The surface this nanobody covers is mostly an exposed sheet on a putative pterin-4-alpha-carbinolamine dehydratase from Ephemeroptericola cinctiostellae. Greasy side chains lie among acidic and basic ones, with loops at the edges.

The target sequence is: MVDVSDELKNSVECLSGWDHDVLFSMIHKTFVFKNFNQAFGFMTRVALYAEQVNHHPDWRNAWNTVHVILTTVDVGGLTIKDVAMAEFMDGVHSQIQAF

The starting nanobody is: EVQLQASGGGLVQAGGSLRLSCAASGRTDSIYYMAWFRQAPGKEREFVTAIYLRIGRTSYTDSVKGRFTISRDNAKNTVYLEMNSLKPEDTAVYYCATPGGWYTSGVDEPSKYKYWGQGTQVTVSS

This is the structural model for those sequences.
Amino acid sequence: MVDVSDELKNSVECLSGWDHDVLFSMIHKTFVFKNFNQAFGFMTRVALYAEQVNHHPDWRNAWNTVHVILTTVDVGGLTIKDVAMAEFMDGVHSQIQAF
Amino acid sequence: EVQLQASGGGLVQAGGSLRLSCAASGRTDSIYYMAWFRQAPGKEREFVTAIYLRIGRTSYTDSVKGRFTISRDNAKNTVYLEMNSLKPEDTAVYYCATPGGWYTSGVDEPSKYKYWGQGTQVTVSS
């Protein structure tokens, strides 16, 4: 039987393009878009999801680029909420890039 | 530009305690990580501890876990290193450093750090 810790570890390792900062138990990814409209649209869609699930990224935007760090503060590390957020961000990014 | 000032070193008996300080000045609003490194004579500079200042997350090298504590005072733009149960092998010049960016993936790698304080000598006698 796979426990929750092993399942979480596998999920984090399966994330594409996310760097795992093992020392600080955080993951990060930089998203690059064609222009600011796409970057802001990405952030707006993610922000609505973040409020819905009450889990918010540590991120910044400069023109067409969004830098993201995900971690769960009250746990002191990564949780399934971070993986779900990463997957949601990847999905939004993929949808924007398809057009 | 960021300037870092490390202080608090000294001579102490084994088993003793010291508290180091690293005060930041200049463009401190761009400092998200602070780390302590140390360098013993004839050795390479090695990672001791770091803190991600936005949420206070810390990391320690194994040899200092349970003995050293990194903390912050954001109002003073200062990071502290409380060193307890000191051993002769802790003898080194201690440096504080920051990468100068909002994140780094190599927190324990000196090459990732752009700004360095001058060192402060810690000497632990047996």

Every structure here is computed, and every verdict on binding is a prediction drawn from that modeled interface, with nothing measured. Numbering runs sequentially along each chain, without an antibody scheme.

At the start, the binder's CDR2 reaches the target's Leu23, Phe24, Met26 and Asp58, while CDR3 lies over the target's His28, Arg60, His67 and Ile69. Each design changes the incumbent, the best sequence so far, and is compared with it. Substitutions always refer to the binder.

The way I see it, the first design, R57I, Y103R and S105N, is a predicted loss for binding. In CDR2, Arg57 hydrogen bonds to the target's Thr71 and Phe24 backbone, which an isoleucine side chain cannot do. In CDR3, Arg103 gains a salt bridge to target Asp19 but gives up the tyrosine's contact with His28 and Ile69. The new charge pair apparently does not cover the losses.

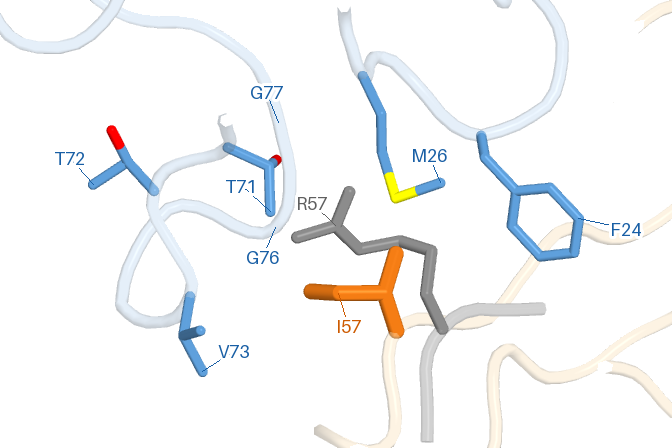
R57I beside target Phe24, Thr71 and Gly76, with the old side chain gray, the new one orange and the target blue. Throughout, dashed lines are the polar contacts of just the one model drawn; only those that persist from model to model count as bonds in the text.

Here Y52E, R54V and S105D lower predicted binding sharply, and no reliable complex emerges. The binder's Tyr52 had hydrogen bonded to target Asp58, and Arg54 had formed a salt bridge with it. Removing both partners and adding an acid nearby plausibly turns attraction into repulsion.

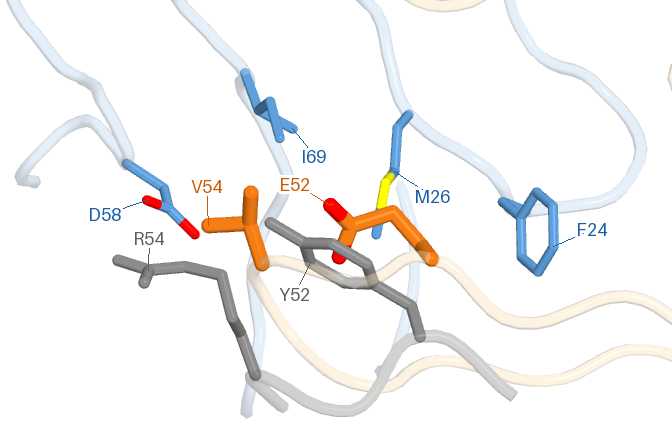
Y52E and R54V with target Phe24, Met26, Asp58 and Ile69.

Once Y33L, I55T and S59N are in the sequence, affinity is expected to be much lower. The original residues touch the target's Phe24, Val73 and Leu23, respectively, all hydrophobic. Two replacements are more polar, which may suit them poorly, but the model cannot place this binder well enough to tell.

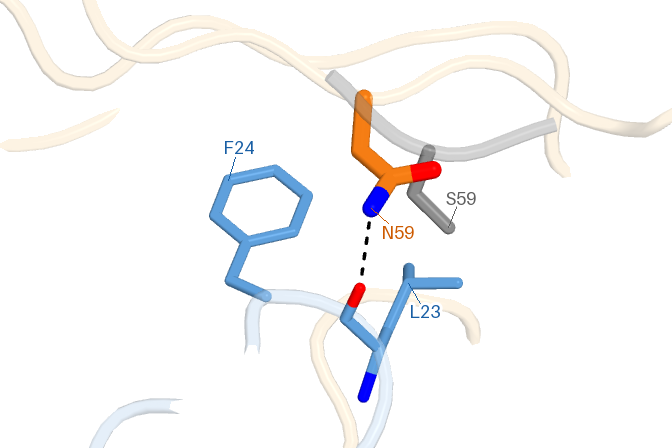
S59N next to target Leu23 and Phe24.

With A50G, Y52S and T104L, the modeled complex seems far more loosely bound, and its arrangement is uncertain. The binder's Ala50 and Tyr52 both rest against target Phe24, and the tyrosine also reaches Met26 and Ile69. Shrinking both probably leaves that greasy patch uncovered.

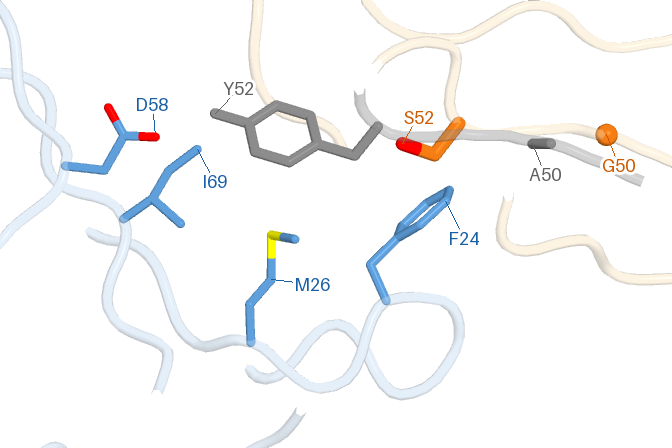
Y52S and A50G near target Phe24, Met26 and Ile69.

The way I see it, T58K, W102Y and T104H are a non-event for predicted binding. The binder's positions 58 and 104 only graze the target, before and after. Tyr102 keeps the tryptophan's contact with target Arg60 and Ile69 while losing His67 and Val68, so a smaller ring seems tolerable. The starting sequence remains the incumbent.

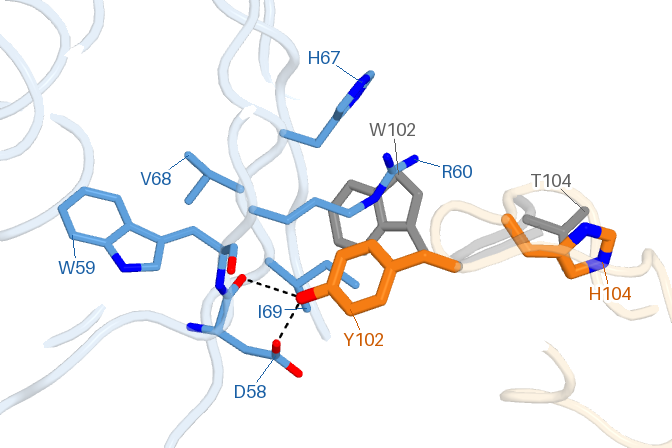
W102Y and T104H, with target Arg60, His67, Val68 and Ile69.

Here S59A, W102F and D108N raise predicted binding. The binder's Ala59 gives up a hydrogen bond to the backbone of target Leu23 but stays against Leu23 and Phe24. Phe102 leaves the target's Val68, keeps Arg60, His67 and Ile69, and adds Asp58 and Trp59. Asn108 drops a negative charge and only brushes Leu23, which the binder's Val107 now contacts.

A better-seated ring and less polarity beside the leucine could both help, though the credit cannot be divided. All three substitutions carry forward into the new incumbent.

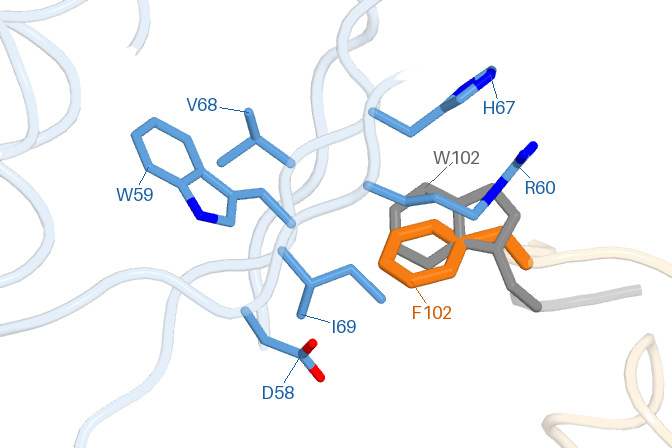
W102F among target Asp58, Trp59, Arg60, His67 and Ile69.

Once Y33F, T58Y and A59F are in the sequence, predicted affinity is lower. In CDR1, Phe33 keeps target Phe24 but loses Met26. Phe59 reaches the same target residues that alanine did, and Tyr58 remains peripheral. The binder's Phe47 also loses target Leu23, and Tyr103 loses Ile69, so the added bulk may be unsettling other contacts.

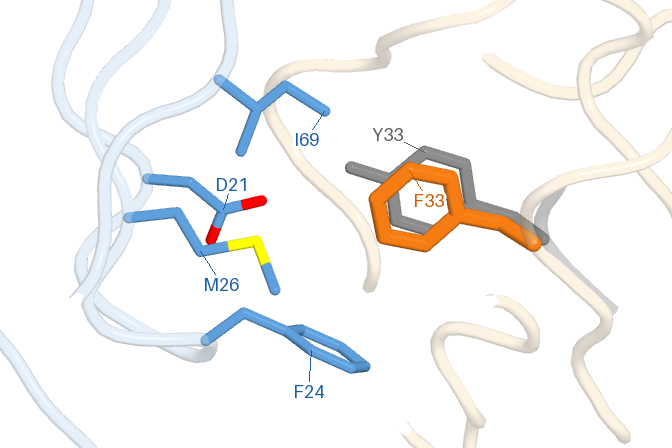
Y33F near target Phe24 and Met26.

With I51M, F102L and N108Y, the complex seems more loosely bound in the prediction. Of the target stretch that Phe102 covered, Leu102 retains only His67. Tyr108 makes closer contact with target Leu23, and Met51 stays marginal. The likeliest cost is the missing ring, whose flat face suits arginine and histidine neighbors.

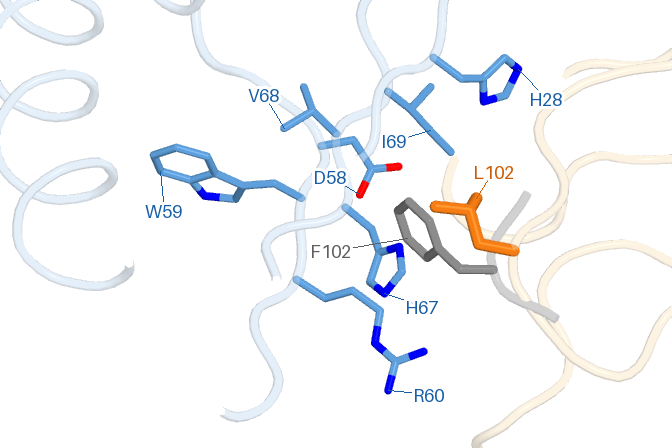
F102L with target Trp59, Arg60, His67 and Ile69.

The way I see it, R54N, R57M and N108G are a computed loss for binding. Asn54 still hydrogen bonds to target Asp58, but without a salt bridge. Met57 touches only target Gly76, losing the arginine's hydrogen bonds, while Gly108 stays at the fringe. The binder's Tyr32 picks up target Arg60, yet this apparently cannot make up for the weakened CDR2.

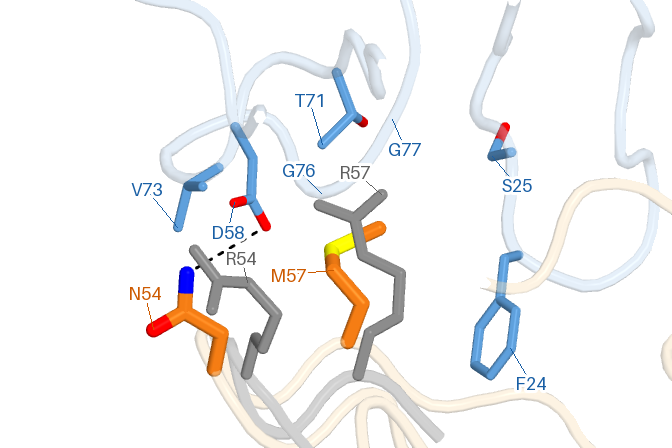
R57M and R54N beside target Phe24, Asp58, Thr71 and Gly76.

Here A50P, I55M and R57N lower predicted binding by a wide margin, and the contacts do not explain why. Pro50 still meets target Phe24, Met55 adds Asp58 and Thr71, and Asn57 preserves the hydrogen bonds to Phe24 and Thr71. The binder's Ala59 and Phe102 do lose some contact. Proline might also strain its strand, since it has no backbone hydrogen to donate.

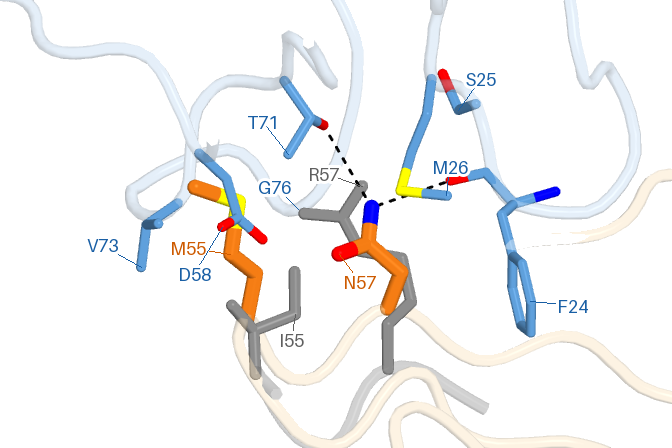
R57N and I55M with target Phe24, Asp58, Thr71 and Val73.

Once R54E, T58Y and A59M are in the sequence, expected affinity is much lower, with no dependable binding geometry. The binder's Glu54 puts a negative charge where arginine paired with target Asp58, an obvious candidate for repulsion. Methionine may also crowd the space beside target Leu23 and Phe24.

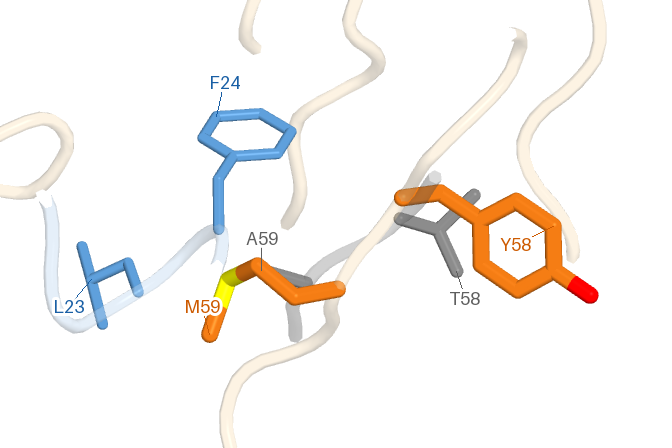
A59M and T58Y near target Leu23 and Phe24.

With Y32I, R54K and R57Y, the modeled complex seems more loosely bound. Lys54 keeps the salt bridge to target Asp58, and Ile32, like the tyrosine, only skims Arg60. Tyr57 hydrogen bonds to target Thr71 and the Thr72 backbone but loses the bond to the Phe24 backbone. Even these sensible replacements fall short, perhaps because the binder's Phe102 also loses target Asp58 and Trp59.

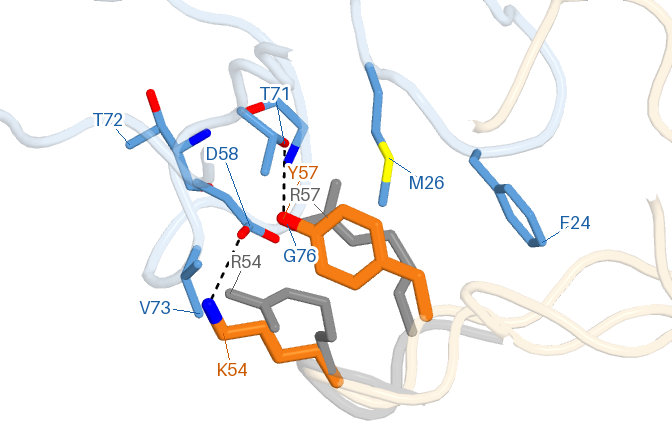
R57Y and R54K with target Phe24, Asp58, Thr71 and Thr72.

The way I see it, Y33K, G101N and F102W are a non-event for computed binding. Trp102 covers the same target residues as phenylalanine, Lys33 still touches target Phe24, and position 101 has no lasting contact either way. Small gains at target Met26 and Arg60 come with the binder's Tyr103 losing His28 and Ile69. The incumbent stays, though position 33 appears able to do without a ring.

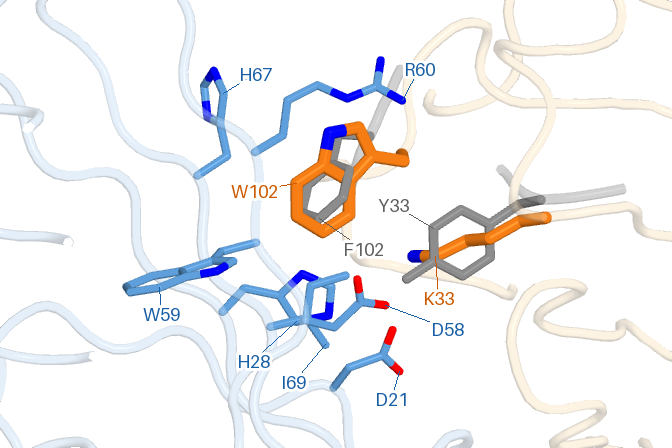
F102W and Y33K, with target Asp58, Trp59, Arg60 and His67.

Here A50V, A59M and Y103Q lower predicted binding steeply, leaving no trustworthy model of the complex. Both binder alanines sit against target Phe24, where larger side chains may not fit. Glutamine also removes the ring that lay across the target's Asp19, Asp21, His28 and Ile69.

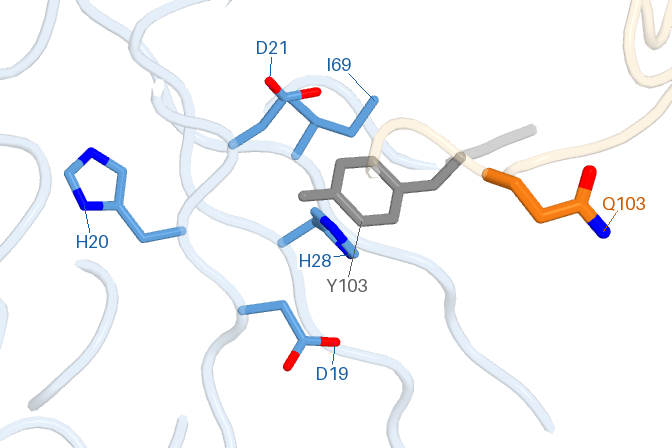
Y103Q near target Asp19, Asp21, His28 and Ile69.

Once Y52N, R54H and R57W are in the sequence, predicted affinity is far lower, and the binder finds no convincing placement. These substitutions replace the CDR2 side chains that bond to the target's Asp58, Thr71 and Phe24 backbone. Asparagine is much shorter than tyrosine, histidine is usually uncharged, and tryptophan is bulky and rigid, so each could contribute.

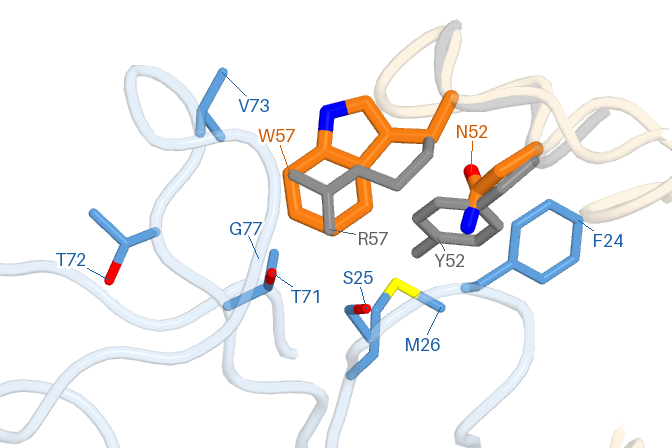
R57W and Y52N, laid onto the incumbent's pose, with target Phe24, Met26 and Thr71.

With Y33F, A50S and V107E, the predicted complex seems more loosely bound. Phe33 and Ser50 keep their predecessors' contacts, but Glu107 loses the valine's hold on target Leu23 and Phe24. A carboxylate is a poor partner for those hydrophobic side chains, making it the leading suspect.

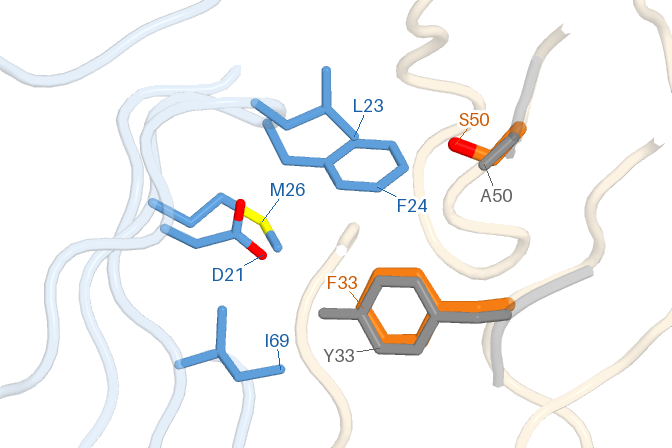
Y33F and A50S beside target Leu23, Phe24 and Met26.

The way I see it, Y52L, R57H and V107M are a modeled loss for binding. Leu52 touches target Phe24 but gives up Met26, Ile69 and the hydrogen bond to Asp58. His57 keeps the bond to the Phe24 backbone and loses the one to Thr71, while Met107 loses target Leu23. Hydrophobicity alone does not seem to replace tyrosine's reach and hydroxyl.

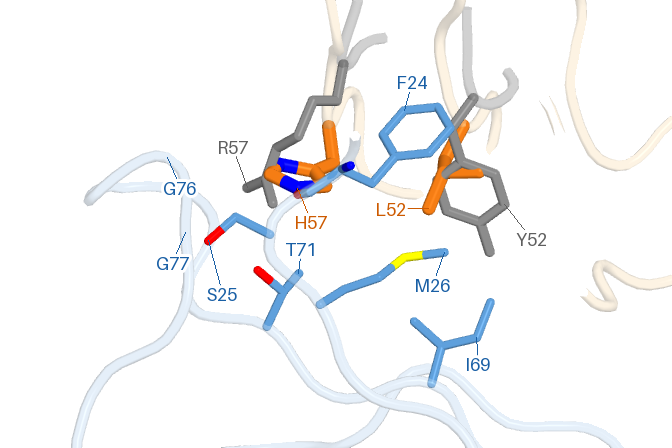
R57H and Y52L with target Phe24, Met26, Ile69 and Thr71.

Here S30G, Y33T and G101S raise predicted binding. Thr33 keeps target Phe24 and lets go of Met26, while the binder's positions 30 and 101 have no persistent contact before or after. Its Tyr32 gains a hydrogen bond to target Arg60, but that bond also appears in designs that do not improve. The contacts leave this gain largely unexplained, and altered loop shape is only a guess. All three substitutions join the incumbent.

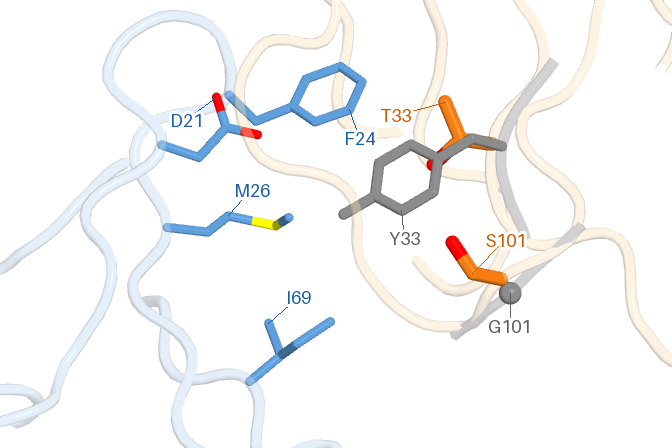
Y33T and G101S, with target Asp21, Phe24 and Met26.

Once A50M, R57T and T104Y are in the sequence, affinity is predicted to be much lower, and no clear complex forms in the model. Methionine probably overfills the alanine's place against target Phe24. Threonine is likely too short to span the target's Phe24, Ser25 and Thr71 as Arg57 does, and position 104 had only glancing contact with target Asp21.

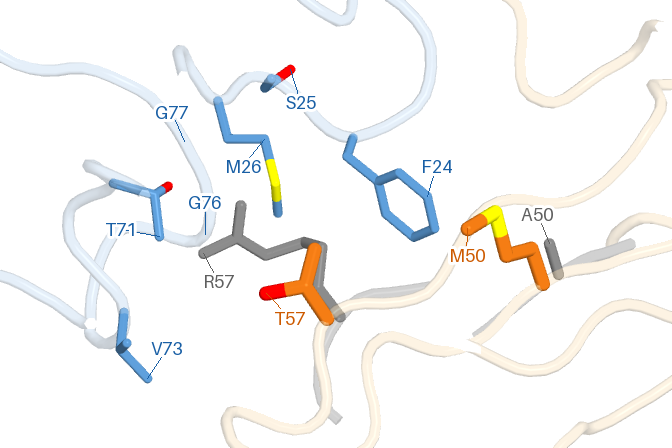
R57T and A50M near target Phe24, Ser25 and Thr71.

The best design overall combines S59A, W102F and D108N with S30G, Y33T and G101S. It is predicted to bind far better than the start, although its modeled interface is only moderately confident.

Its sequence is: EVQLQASGGGLVQAGGSLRLSCAASGRTDGIYTMAWFRQAPGKEREFVTAIYLRIGRTAYTDSVKGRFTISRDNAKNTVYLEMNSLKPEDTAVYYCATPGSFYTSGVNEPSKYKYWGQGTQVTVSS

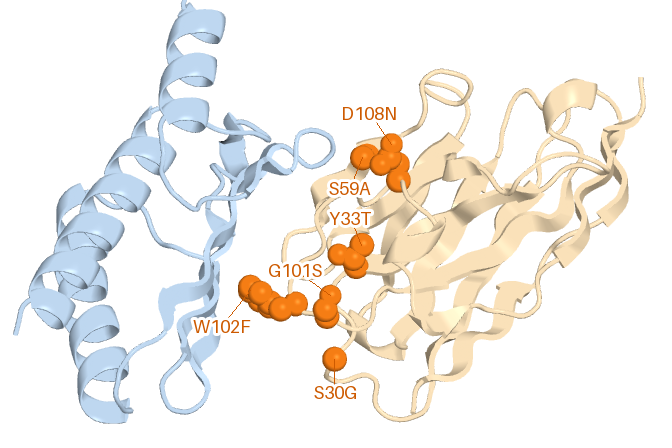
The whole final complex, with the target pale blue, the binder pale orange and side chains that differ from the start as orange spheres.

So what does this target want? Every design changes several positions together, so the lessons are inferences. Around the target's Leu23 and Phe24, the predictions favor compact, hydrophobic binder residues: Ala50, Ala59 and Val107. Position 33 needs no ring, and threonine serves in the best design.

In CDR2, they favor Tyr52 to cover the target's Met26 and Ile69 and hydrogen bond to Asp58, with Arg54 supplying a salt bridge to the same acid. Ile55 meets target Val73, and Arg57 links the target's Phe24 and Ser25 backbone to Thr71. Every design that replaces one of these binder residues fares worse.

In CDR3, the predictions favor an aromatic ring at 102 against the target's Arg60, His67 and Ile69, with phenylalanine in the best design and tryptophan or tyrosine apparently tolerated. They also favor Tyr103 across target Asp21, His28 and Ile69. The changes to avoid, by these predictions, are acids facing target Asp58 or the Leu23 patch, bulk at binder positions 50 and 59, and loss of the rings at 52, 102 and 103.